# Side-chain replacements in an antibody Fv against an ABM domain protein

The binder covers a mixed surface on an ABM domain-containing protein from Alphaproteobacteria. Helices present charged and aromatic side chains, a strand near the C terminus offers hydrophobic groups and exposed backbone, and loop residues complete the site. All statements about binding are predictions, and the target–binder structures behind them are computed rather than measured.

Target sequence: MSLSVFATIHPKPDCFDEARDAILGILDDTRAEAGCQHFTLHRNADSGTLHLTEIWDDQAAFDAHHAQAYTRAVFERYEHLLAAPVKLTFMHPLA

Starting Fv: VH: QVQLQQSGPRLVRPSQTLSLTCAISGDSSTTGIKWWSWIRQSPSRGLEWLGRTLGKNFEYNDYAVSVKSRITVNPDTSRNQFTLQLNSVTPEDTALYYCARSVLLGKYLPLAYWGQGTLVTVSS VL: QSALTQPASVSGSPGQSITISCTGTSSDPDLIDRISWYQQHPDKAPKVLLYDATKRVSGVSSRFSGSKSGNTASLTISGLQAEDQADYHCSSDDEDLGTVFGGGTKLTVL

Folding the sequences together gives this model.
């Protein structure tokens, strides 16, 4: 069963661009991962938040993504860029 | 090398909150994902998963339906530990409580590291 | 709700092979593929032996093997030894229930 993820990223007030660019910098590497079916960054239309829509083959694929050096580098930068931890909603497709 | 050390009271009165702490040592991993779980064991129910959380970088909790209204699992990454709080306990919550952490092996993340267990008795 | 069913007990003599079954009741076809097996001696925490139904954790004796067929995973212990006397648990992730455990199987070595 594939695993769908909706992530909400809350940059600090002056950190939106840097938080956005950190994810943009790993798009190609992330999409090339064998277990990645979908990985798309969005900005919230009404607020200062960013969102990811992701689809992974399974839980192990999601966890392997977070073990990658490029992903860990994003989270090292995020320690000083975000107002709150990244909120995750795990979902399974109905269609 | 990775060891989980549990602490907390072993006797809790009905209606109070059960609080347990699990401290991790010997773990040099810097991965961004750490799955931390609480499991309990009793003669009548066997092993029963209670819930899990992720480490410092994420807000995510997943709790068993049977305890969802009463449970909170909180990571404390500054102390390399995580806690279980179970509110409004009854004698049916008497059990041997374990913390556990998964590792990335193959396609599934087995619970490879377990704490030593804490027998918690809920009684007047 | 139990999504995994195990026999309550099994027994065998030293040197024999025994098999412990773990049968899924969920419609999730991947439930059995994600089975992990744990050994638990008295007064000890469970120890993972196998994962992904058939793969051994590093350092686990080759006397322990896993298989799957249909909606059932099986743990086989060959060359049974006295120290194999323990409780054995299967576990998986259910898409709706989260982590689930079987009821456990007490293995007695006679």
């Amino acid at each position: 069963m594939s695993l769908s993820v909706f992530a909400t990223i809350h940059p600090k007030p002056d950190c939106f661009d840097e938080a956005r660019d950190a994810i943009l910098g790993i798009l190609d590497d992330t999409r090339a991962e064998a277990g990645c079916q979908h990985f798309t960054l969005h900005r919230n239309a009404d607020s200062g938040t960013l969102h990811l829509t992701e689809i992974w083959d399974d839980q192990a694929a999601f966890d392997a993504h977070h073990a990658q050096a490029y992903t860990r580098a994003v989270f090292e930068r995020y320690e000083h860029l975000l107002a709150a931890p990244v909120k995750l909603t795990f979902m399974h497709p109905l269609a | 090398q990775v060891q989980l050390q549990q602490s907390g009271p072993r006797l809790v009165r009905p209606s109070q909150t059960l609080s347990l702490t699990c401290a991790i040592s010997g773990d040099s991993s810097t991965t961004g994902i750490k799955w931390w779980s609480w499991i309990r064991q009793s003669p009548s129910r066997g092993l029963e998963w209670l819930g899990r959380t992720l480490g410092k970088n994420f807000e995510y909790n997943d709790y068993a339906v049977s305890v969802k209204s009463r449970i909170t699992v909180n990571p404390d990454t500054s102390r390399n530990q995580f806690t279980l709080q179970l509110n409004s306990v009854t004698p049916e919550d008497t059990a041997l409580y374990y913390c556990a952490r998964s590792v990335l092996l193959g396609k599934y993340l087995p619970l490879a590291y377990w704490g030593q267990g804490t027998l918690v008795t809920v009684s007047s | 709700q139990s999504a995994l069913t195990q026999p309550a007990s099994v027994s065998g003599s030293p040197g024999q092979s025994i098999t412990i079954s773990c049968t899924g009741t969920s419609s999730d076809p991947d439930l059995i593929d994600r089975i992990s097996w744990y050994q638990q001696h008295p007064d000890k925490a469970p120890k993972v032996l196998l994962y992904d139904a058939t793969k051994r954790v590093s350092g686990v004796s080759s006397r322990f093997s896993g298989s799957k067929s249909g909606n059932t995973a099986s743990l086989t212990i060959s060359g049974l030894q006295a120290e194999d006397q323990a409780d054995y648990h299967c576990s998986s992730d259910d898409e709706d229930l989260g982590t689930v455990f079987g009821g456990g199987t007490k293995l007695t070595v006679l």

Heavy- and light-chain residues carry the prefixes H: and L:, and target residues have no prefix. Numbering is sequential along each chain. Each mutant is made from, and compared with, the template, meaning the best design up to that point.

## 1. H:K56Y

The replacement H:K56Y in CDR-H2 is predicted to weaken binding. The lysine forms a salt bridge with E79 on a target helix, whereas the tyrosine finds no lasting partner. A neutral ring cannot supply the complementary charge, which probably accounts for the loss. The starting design remains the template.

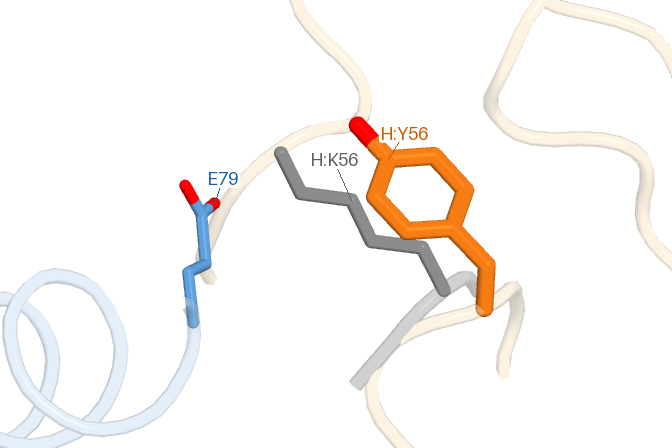
H:K56Y beside E79, with the old side chain in gray, the new one in orange and the target in blue. Each close-up shows one of several predicted models, with close polar atoms joined by dashes; the text follows the consensus of the predictions, so the two can differ.

## 2. L:D30V

With L:D30V in CDR-L1, predicted binding is essentially unchanged. Valine gives up the aspartate's hydrogen bond to the backbone of M1, and elsewhere H:L104 loses contact with A64. The bond to the target's N terminus therefore seems to contribute little. The replacement is not kept.

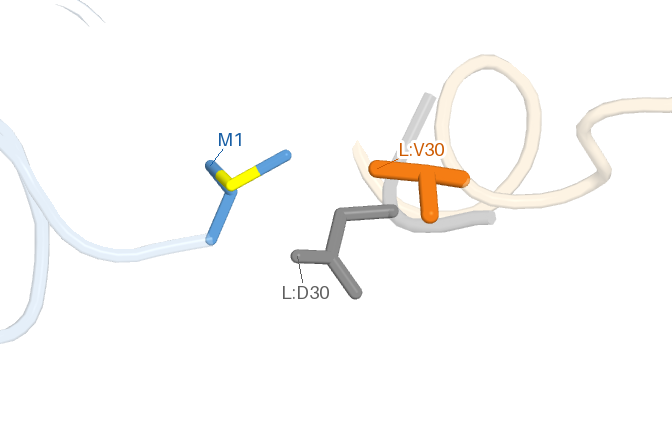
L:D30V shown with target residue M1.

## 3. H:L54D and H:Y60I

Combining H:L54D and H:Y60I in CDR-H2 produces a large predicted loss. In the template, H:Y60 rests against L88 and F90 on the target strand, and H:L54 grazes L88. The mutant cannot be placed reliably on the target, so its contacts are unknown. A carboxylate near this hydrophobic patch could be costly, as could a shorter, branched side chain at H:60, but their effects cannot be separated. Both are discarded.

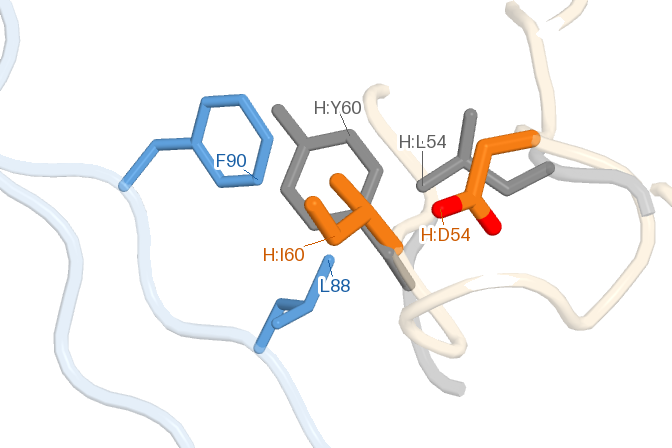
H:L54D and H:Y60I laid onto the template's pose, with L88 and F90.

## 4. H:G32P

The CDR-H1 mutant H:G32P is predicted to bind much more tightly. Glycine only brushes H66 and R72, while the proline ring nestles against both and also reaches F75. Proline plausibly fills a small hollow among these helical side chains, and its restricted backbone may also steady the loop. This mutant becomes the template.

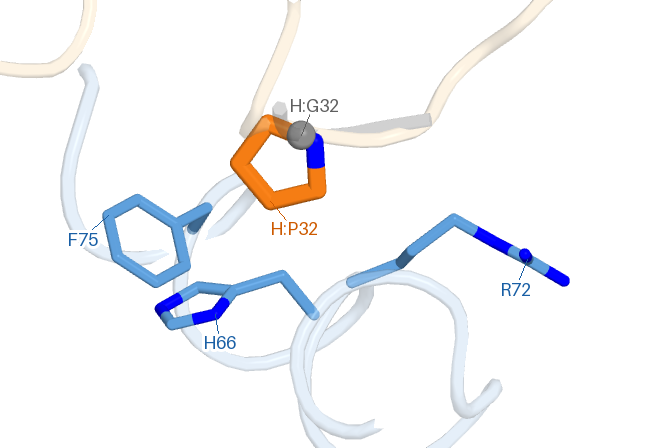
H:G32P with target residues H66, R72 and F75.

## 5. H:Y60R

Predicted binding is reduced by H:Y60R in CDR-H2. Arginine lies against L88 and F90 just as tyrosine does, and H:T31 gains a hydrogen bond to the backbone of H66, so the contacts do not explain the loss. The template keeps its tyrosine.

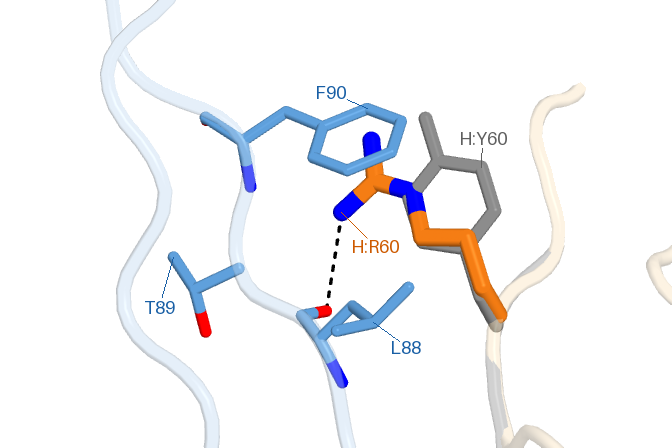
H:Y60R alongside L88, T89 and F90.

## 6. H:Y108K

H:Y108K in CDR-H3 leaves predicted binding about where it was. Neither tyrosine nor lysine engages the target consistently, which fits the tolerance for exchanging an aromatic ring for a positive charge. The template is unaltered.

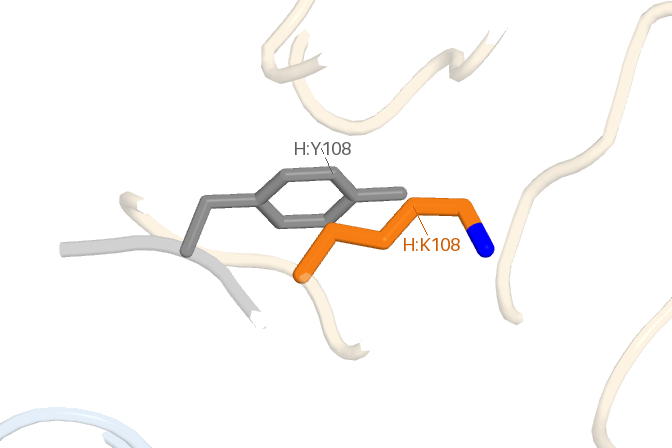
H:Y108K, with no target residue close enough to be drawn.

## 7. L:D28E

Lengthening an acidic side chain in CDR-L1, through L:D28E, has no appreciable effect on predicted binding. Neither residue holds a contact with the target. Elsewhere, L:E95 comes against H92 while H:I33 parts from D63, shifts that appear to be minor or to offset each other. The aspartate stays.

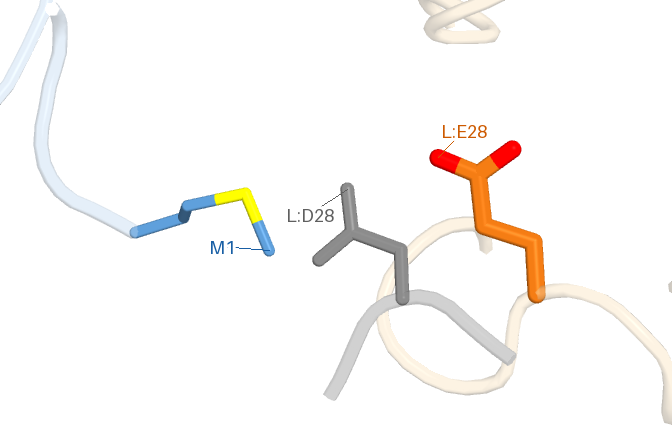
L:D28E shown with target residue M1.

## 8. H:P32F

H:P32F in CDR-H1 is predicted to weaken binding sharply. Phenylalanine still meets R72 and F75, but it leaves H66 and reaches E76 instead. An added contact between L:E95 and H92 does not make up the difference. Since glycine and phenylalanine both fare much worse than proline, the position seems to reward a compact fit or a constrained backbone more than hydrophobic bulk. Proline is retained.

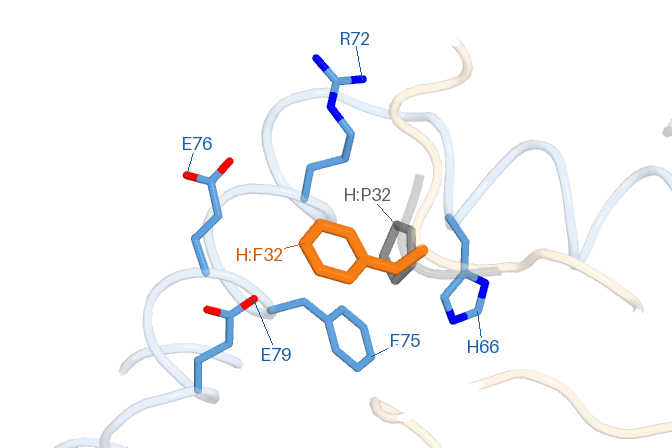
H:P32F among H66, R72, F75, E76 and E79.

## 9. H:Y108S and L:D93F

Together, H:Y108S in CDR-H3 and L:D93F in CDR-L3 give a predicted gain. Neither position has a persistent target contact before or after, but nearby interactions change: H:K107 forms a salt bridge with D58, and H:L109 takes over the contact with A60 from H:L104. The benefit may thus be indirect, arising from a shift in how CDR-H3 sits. It cannot be assigned to either replacement alone, and both enter the template.

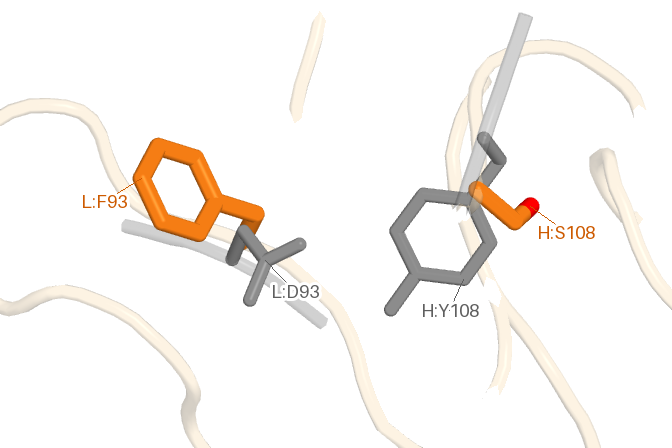
H:Y108S and L:D93F, with no target residue near enough to be drawn.

## 10. H:L109I

The CDR-H3 mutant H:L109I is predicted to bind about as well as the template. Isoleucine covers Q59 and A60 as leucine does, and H:L104 regains its contact with A60. This helical surface apparently accepts either branching pattern in a side chain of this size. Leucine is carried forward.

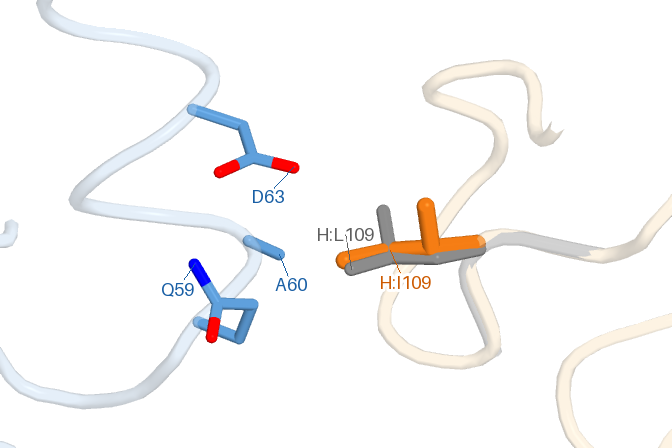
H:L109I with target residues Q59, A60 and D63.

## 11. H:L109V

A large predicted loss follows H:L109V at the same position. Valine no longer reaches Q59 or A60 and only skims D63. The effects extend to CDR-H1, where H:T30 loses its hydrogen bond to R72, H:I33 separates from D63 and H:W35 from Q59. Because the similarly β-branched isoleucine is tolerated, the smaller size of valine is the likelier cause. The mutant is set aside.

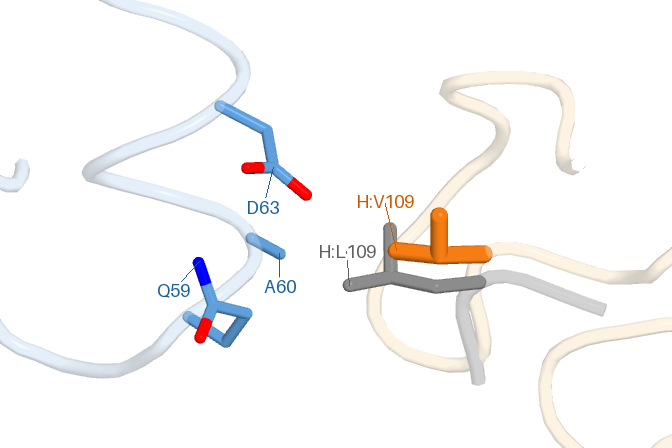
H:L109V with target residues Q59, A60 and D63.

## 12. H:F58V

With H:F58V in CDR-H2, the Fv is predicted to bind far more weakly. The phenylalanine ring bridges H66 and F75 on the helical side of the site and V86 and L88 on the strand side. Valine retains only F75 and L88, and the hydrogen bond from L:D30 to M1 also disappears. A small side chain probably leaves this largely hydrophobic pocket underfilled. Phenylalanine stays in the template.

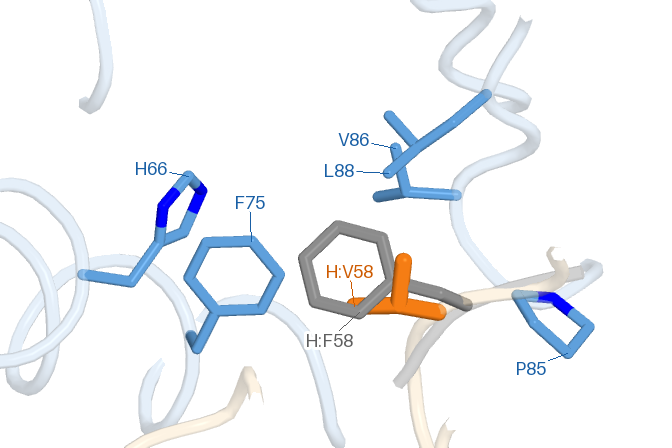
H:F58V among H66, F75, P85, V86 and L88.

## 13. H:T31S

Predicted binding holds steady with H:T31S in CDR-H1. Threonine hydrogen-bonds to the backbone of H66, whereas serine, despite keeping a hydroxyl, makes only glancing contact with H66, A67 and R72. That bond appears dispensable, perhaps because water can satisfy the same groups. The replacement is not adopted.

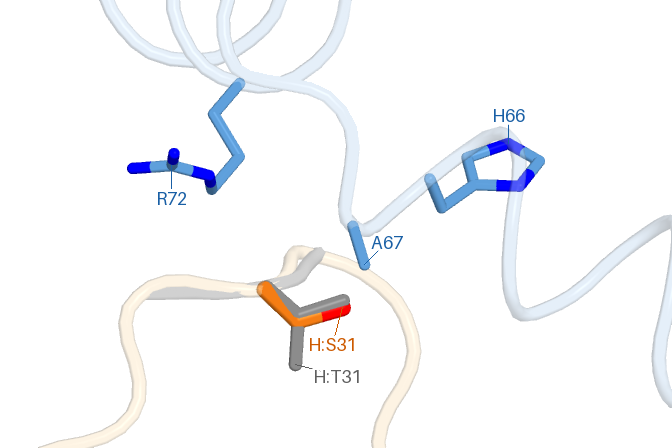
H:T31S near H66, A67 and R72.

## 14. L:E95S

L:E95S in CDR-L3 brings neither a predicted gain nor a loss. Glutamate leans on M1 and H92, near the two ends of the target chain, and the shorter serine keeps just a faint touch on M1. As with L:D30V, contacts in this region seem to count for little. The template stands.

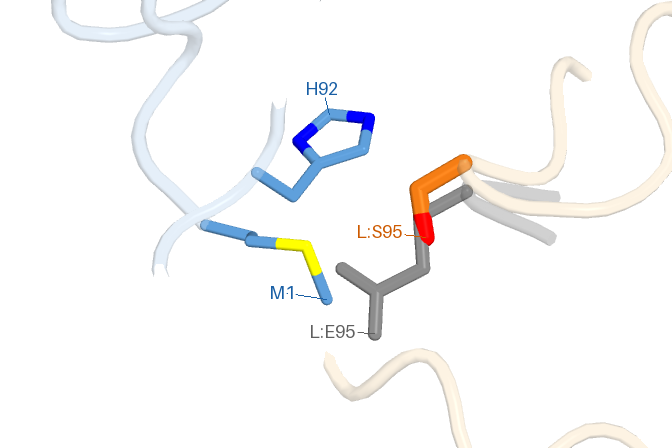
L:E95S with target residues M1 and H92.

## 15. H:T30V

The CDR-H1 replacement H:T30V leaves predicted binding effectively unchanged. Valine has nearly the shape of threonine but lacks its hydroxyl, and it trades the hydrogen bond to R72 for nonpolar contact with the same residue. Either the bond is worth little or the new contact compensates. Threonine is kept.

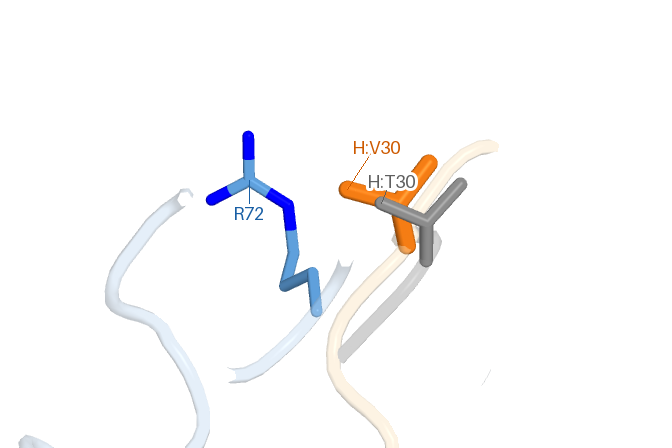
H:T30V beside R72.

## 16. H:T30A

Trimming the same residue with H:T30A also makes little difference to predicted binding. Alanine cannot form the side-chain hydrogen bond and scarcely reaches R72, and H:F58 loses its contact with H66. Taken with the valine mutant, this suggests that neither polar nor nonpolar contact from H:30 matters much. The template again stays as it is.

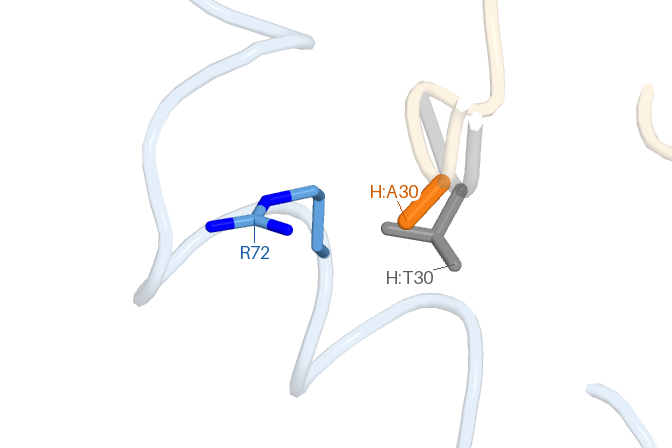
H:T30A beside R72.

## 17. H:Y60R

On the template that now carries H:Y108S and L:D93F, H:Y60R leaves predicted binding about the same. Arginine preserves the tyrosine's contacts with L88 and F90 and adds a hydrogen bond to the L88 backbone, while H:W35 draws away from Q59. The added bond may offset the cost seen in mutant 5, although the templates also differ. An outcome in one background need not carry over to another. Tyrosine remains.

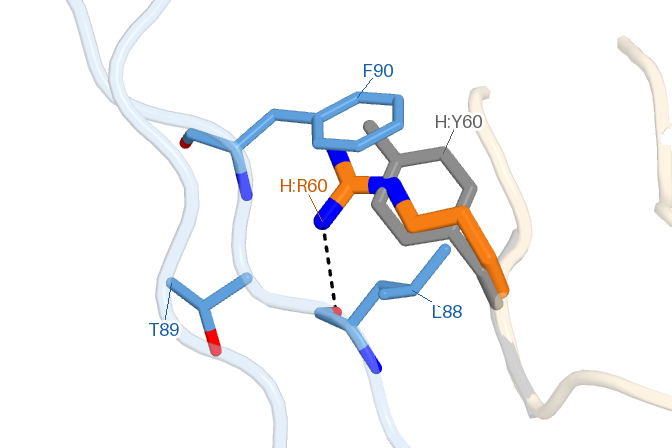
H:Y60R alongside L88, T89 and F90.

## 18. H:W35K

Predicted binding is improved by H:W35K in CDR-H1. Tryptophan sits against Q59 and F90 and donates a hydrogen bond to D63. Lysine gives up the ring contacts and forms a salt bridge with D63, while L:F93 settles against Q59 and H:I33 loses touch with D63. Pairing the carboxylate with a full positive charge probably outweighs the lost surface, some of which L:F93 may make up. This mutant becomes the template.

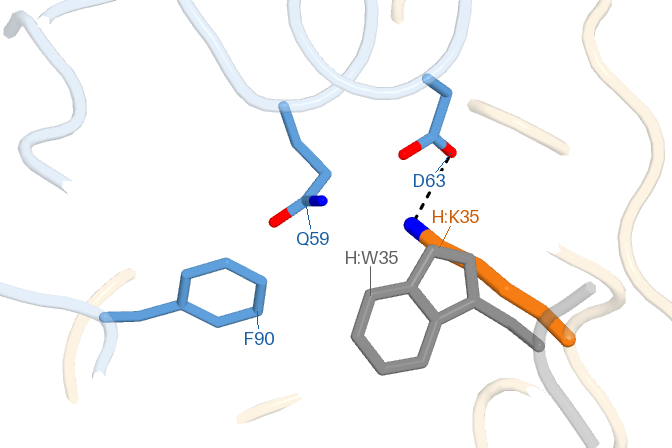
H:W35K with target residues Q59, D63 and F90.

## The resulting design

Mutant 18 ranks highest in the series and is predicted to bind much more tightly than the starting Fv, with a confidently modeled interface. It carries H:G32P, H:W35K, H:Y108S and L:D93F.

Final Fv: VH: QVQLQQSGPRLVRPSQTLSLTCAISGDSSTTPIKKWSWIRQSPSRGLEWLGRTLGKNFEYNDYAVSVKSRITVNPDTSRNQFTLQLNSVTPEDTALYYCARSVLLGKSLPLAYWGQGTLVTVSS VL: QSALTQPASVSGSPGQSITISCTGTSSDPDLIDRISWYQQHPDKAPKVLLYDATKRVSGVSSRFSGSKSGNTASLTISGLQAEDQADYHCSSFDEDLGTVFGGGTKLTVL

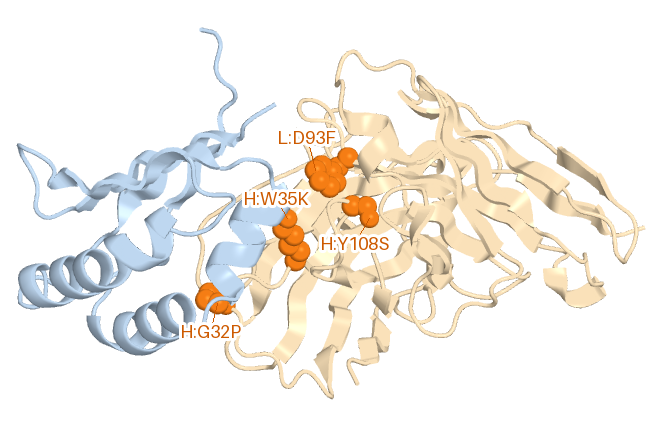
The whole final complex, with the target in pale blue, the binder in pale orange and the side chains that differ from the start as orange spheres.

## What the target wants from a binder

The predictions favor an interface carried mainly by the heavy chain, with nonpolar side chains matched in size to their sites. These are proline at H:32 against H66, R72 and F75, a large aromatic ring at H:58 between the helices and the strand, and leucine or isoleucine at H:109 over Q59 and A60. H:N57 and H:E59 also pair with the target backbone at V86 and L88 in both the starting and final models, although neither position is varied.

Positive charges are favored opposite the target's acidic residues. Single replacements support lysine at H:35 for D63 and at H:56 for E79. The bridge from H:K107 to D58 accompanies the joint predicted gain from H:Y108S and L:D93F, but is not tested separately. At H:60, over the hydrophobic strand, tyrosine is the more consistent choice, since arginine matches it in only one of two backgrounds.

The predictions argue against glycine or phenylalanine at H:32, valine at H:58 or H:109, loss of the charge at H:56, and the combination of H:L54D with H:Y60I. By contrast, H:30, H:31, L:28, L:30 and L:95 tolerate the replacements tried, even where a hydrogen bond is lost. On this surface, close fit and charge pairing appear to matter more to predicted binding than those individual hydrogen bonds.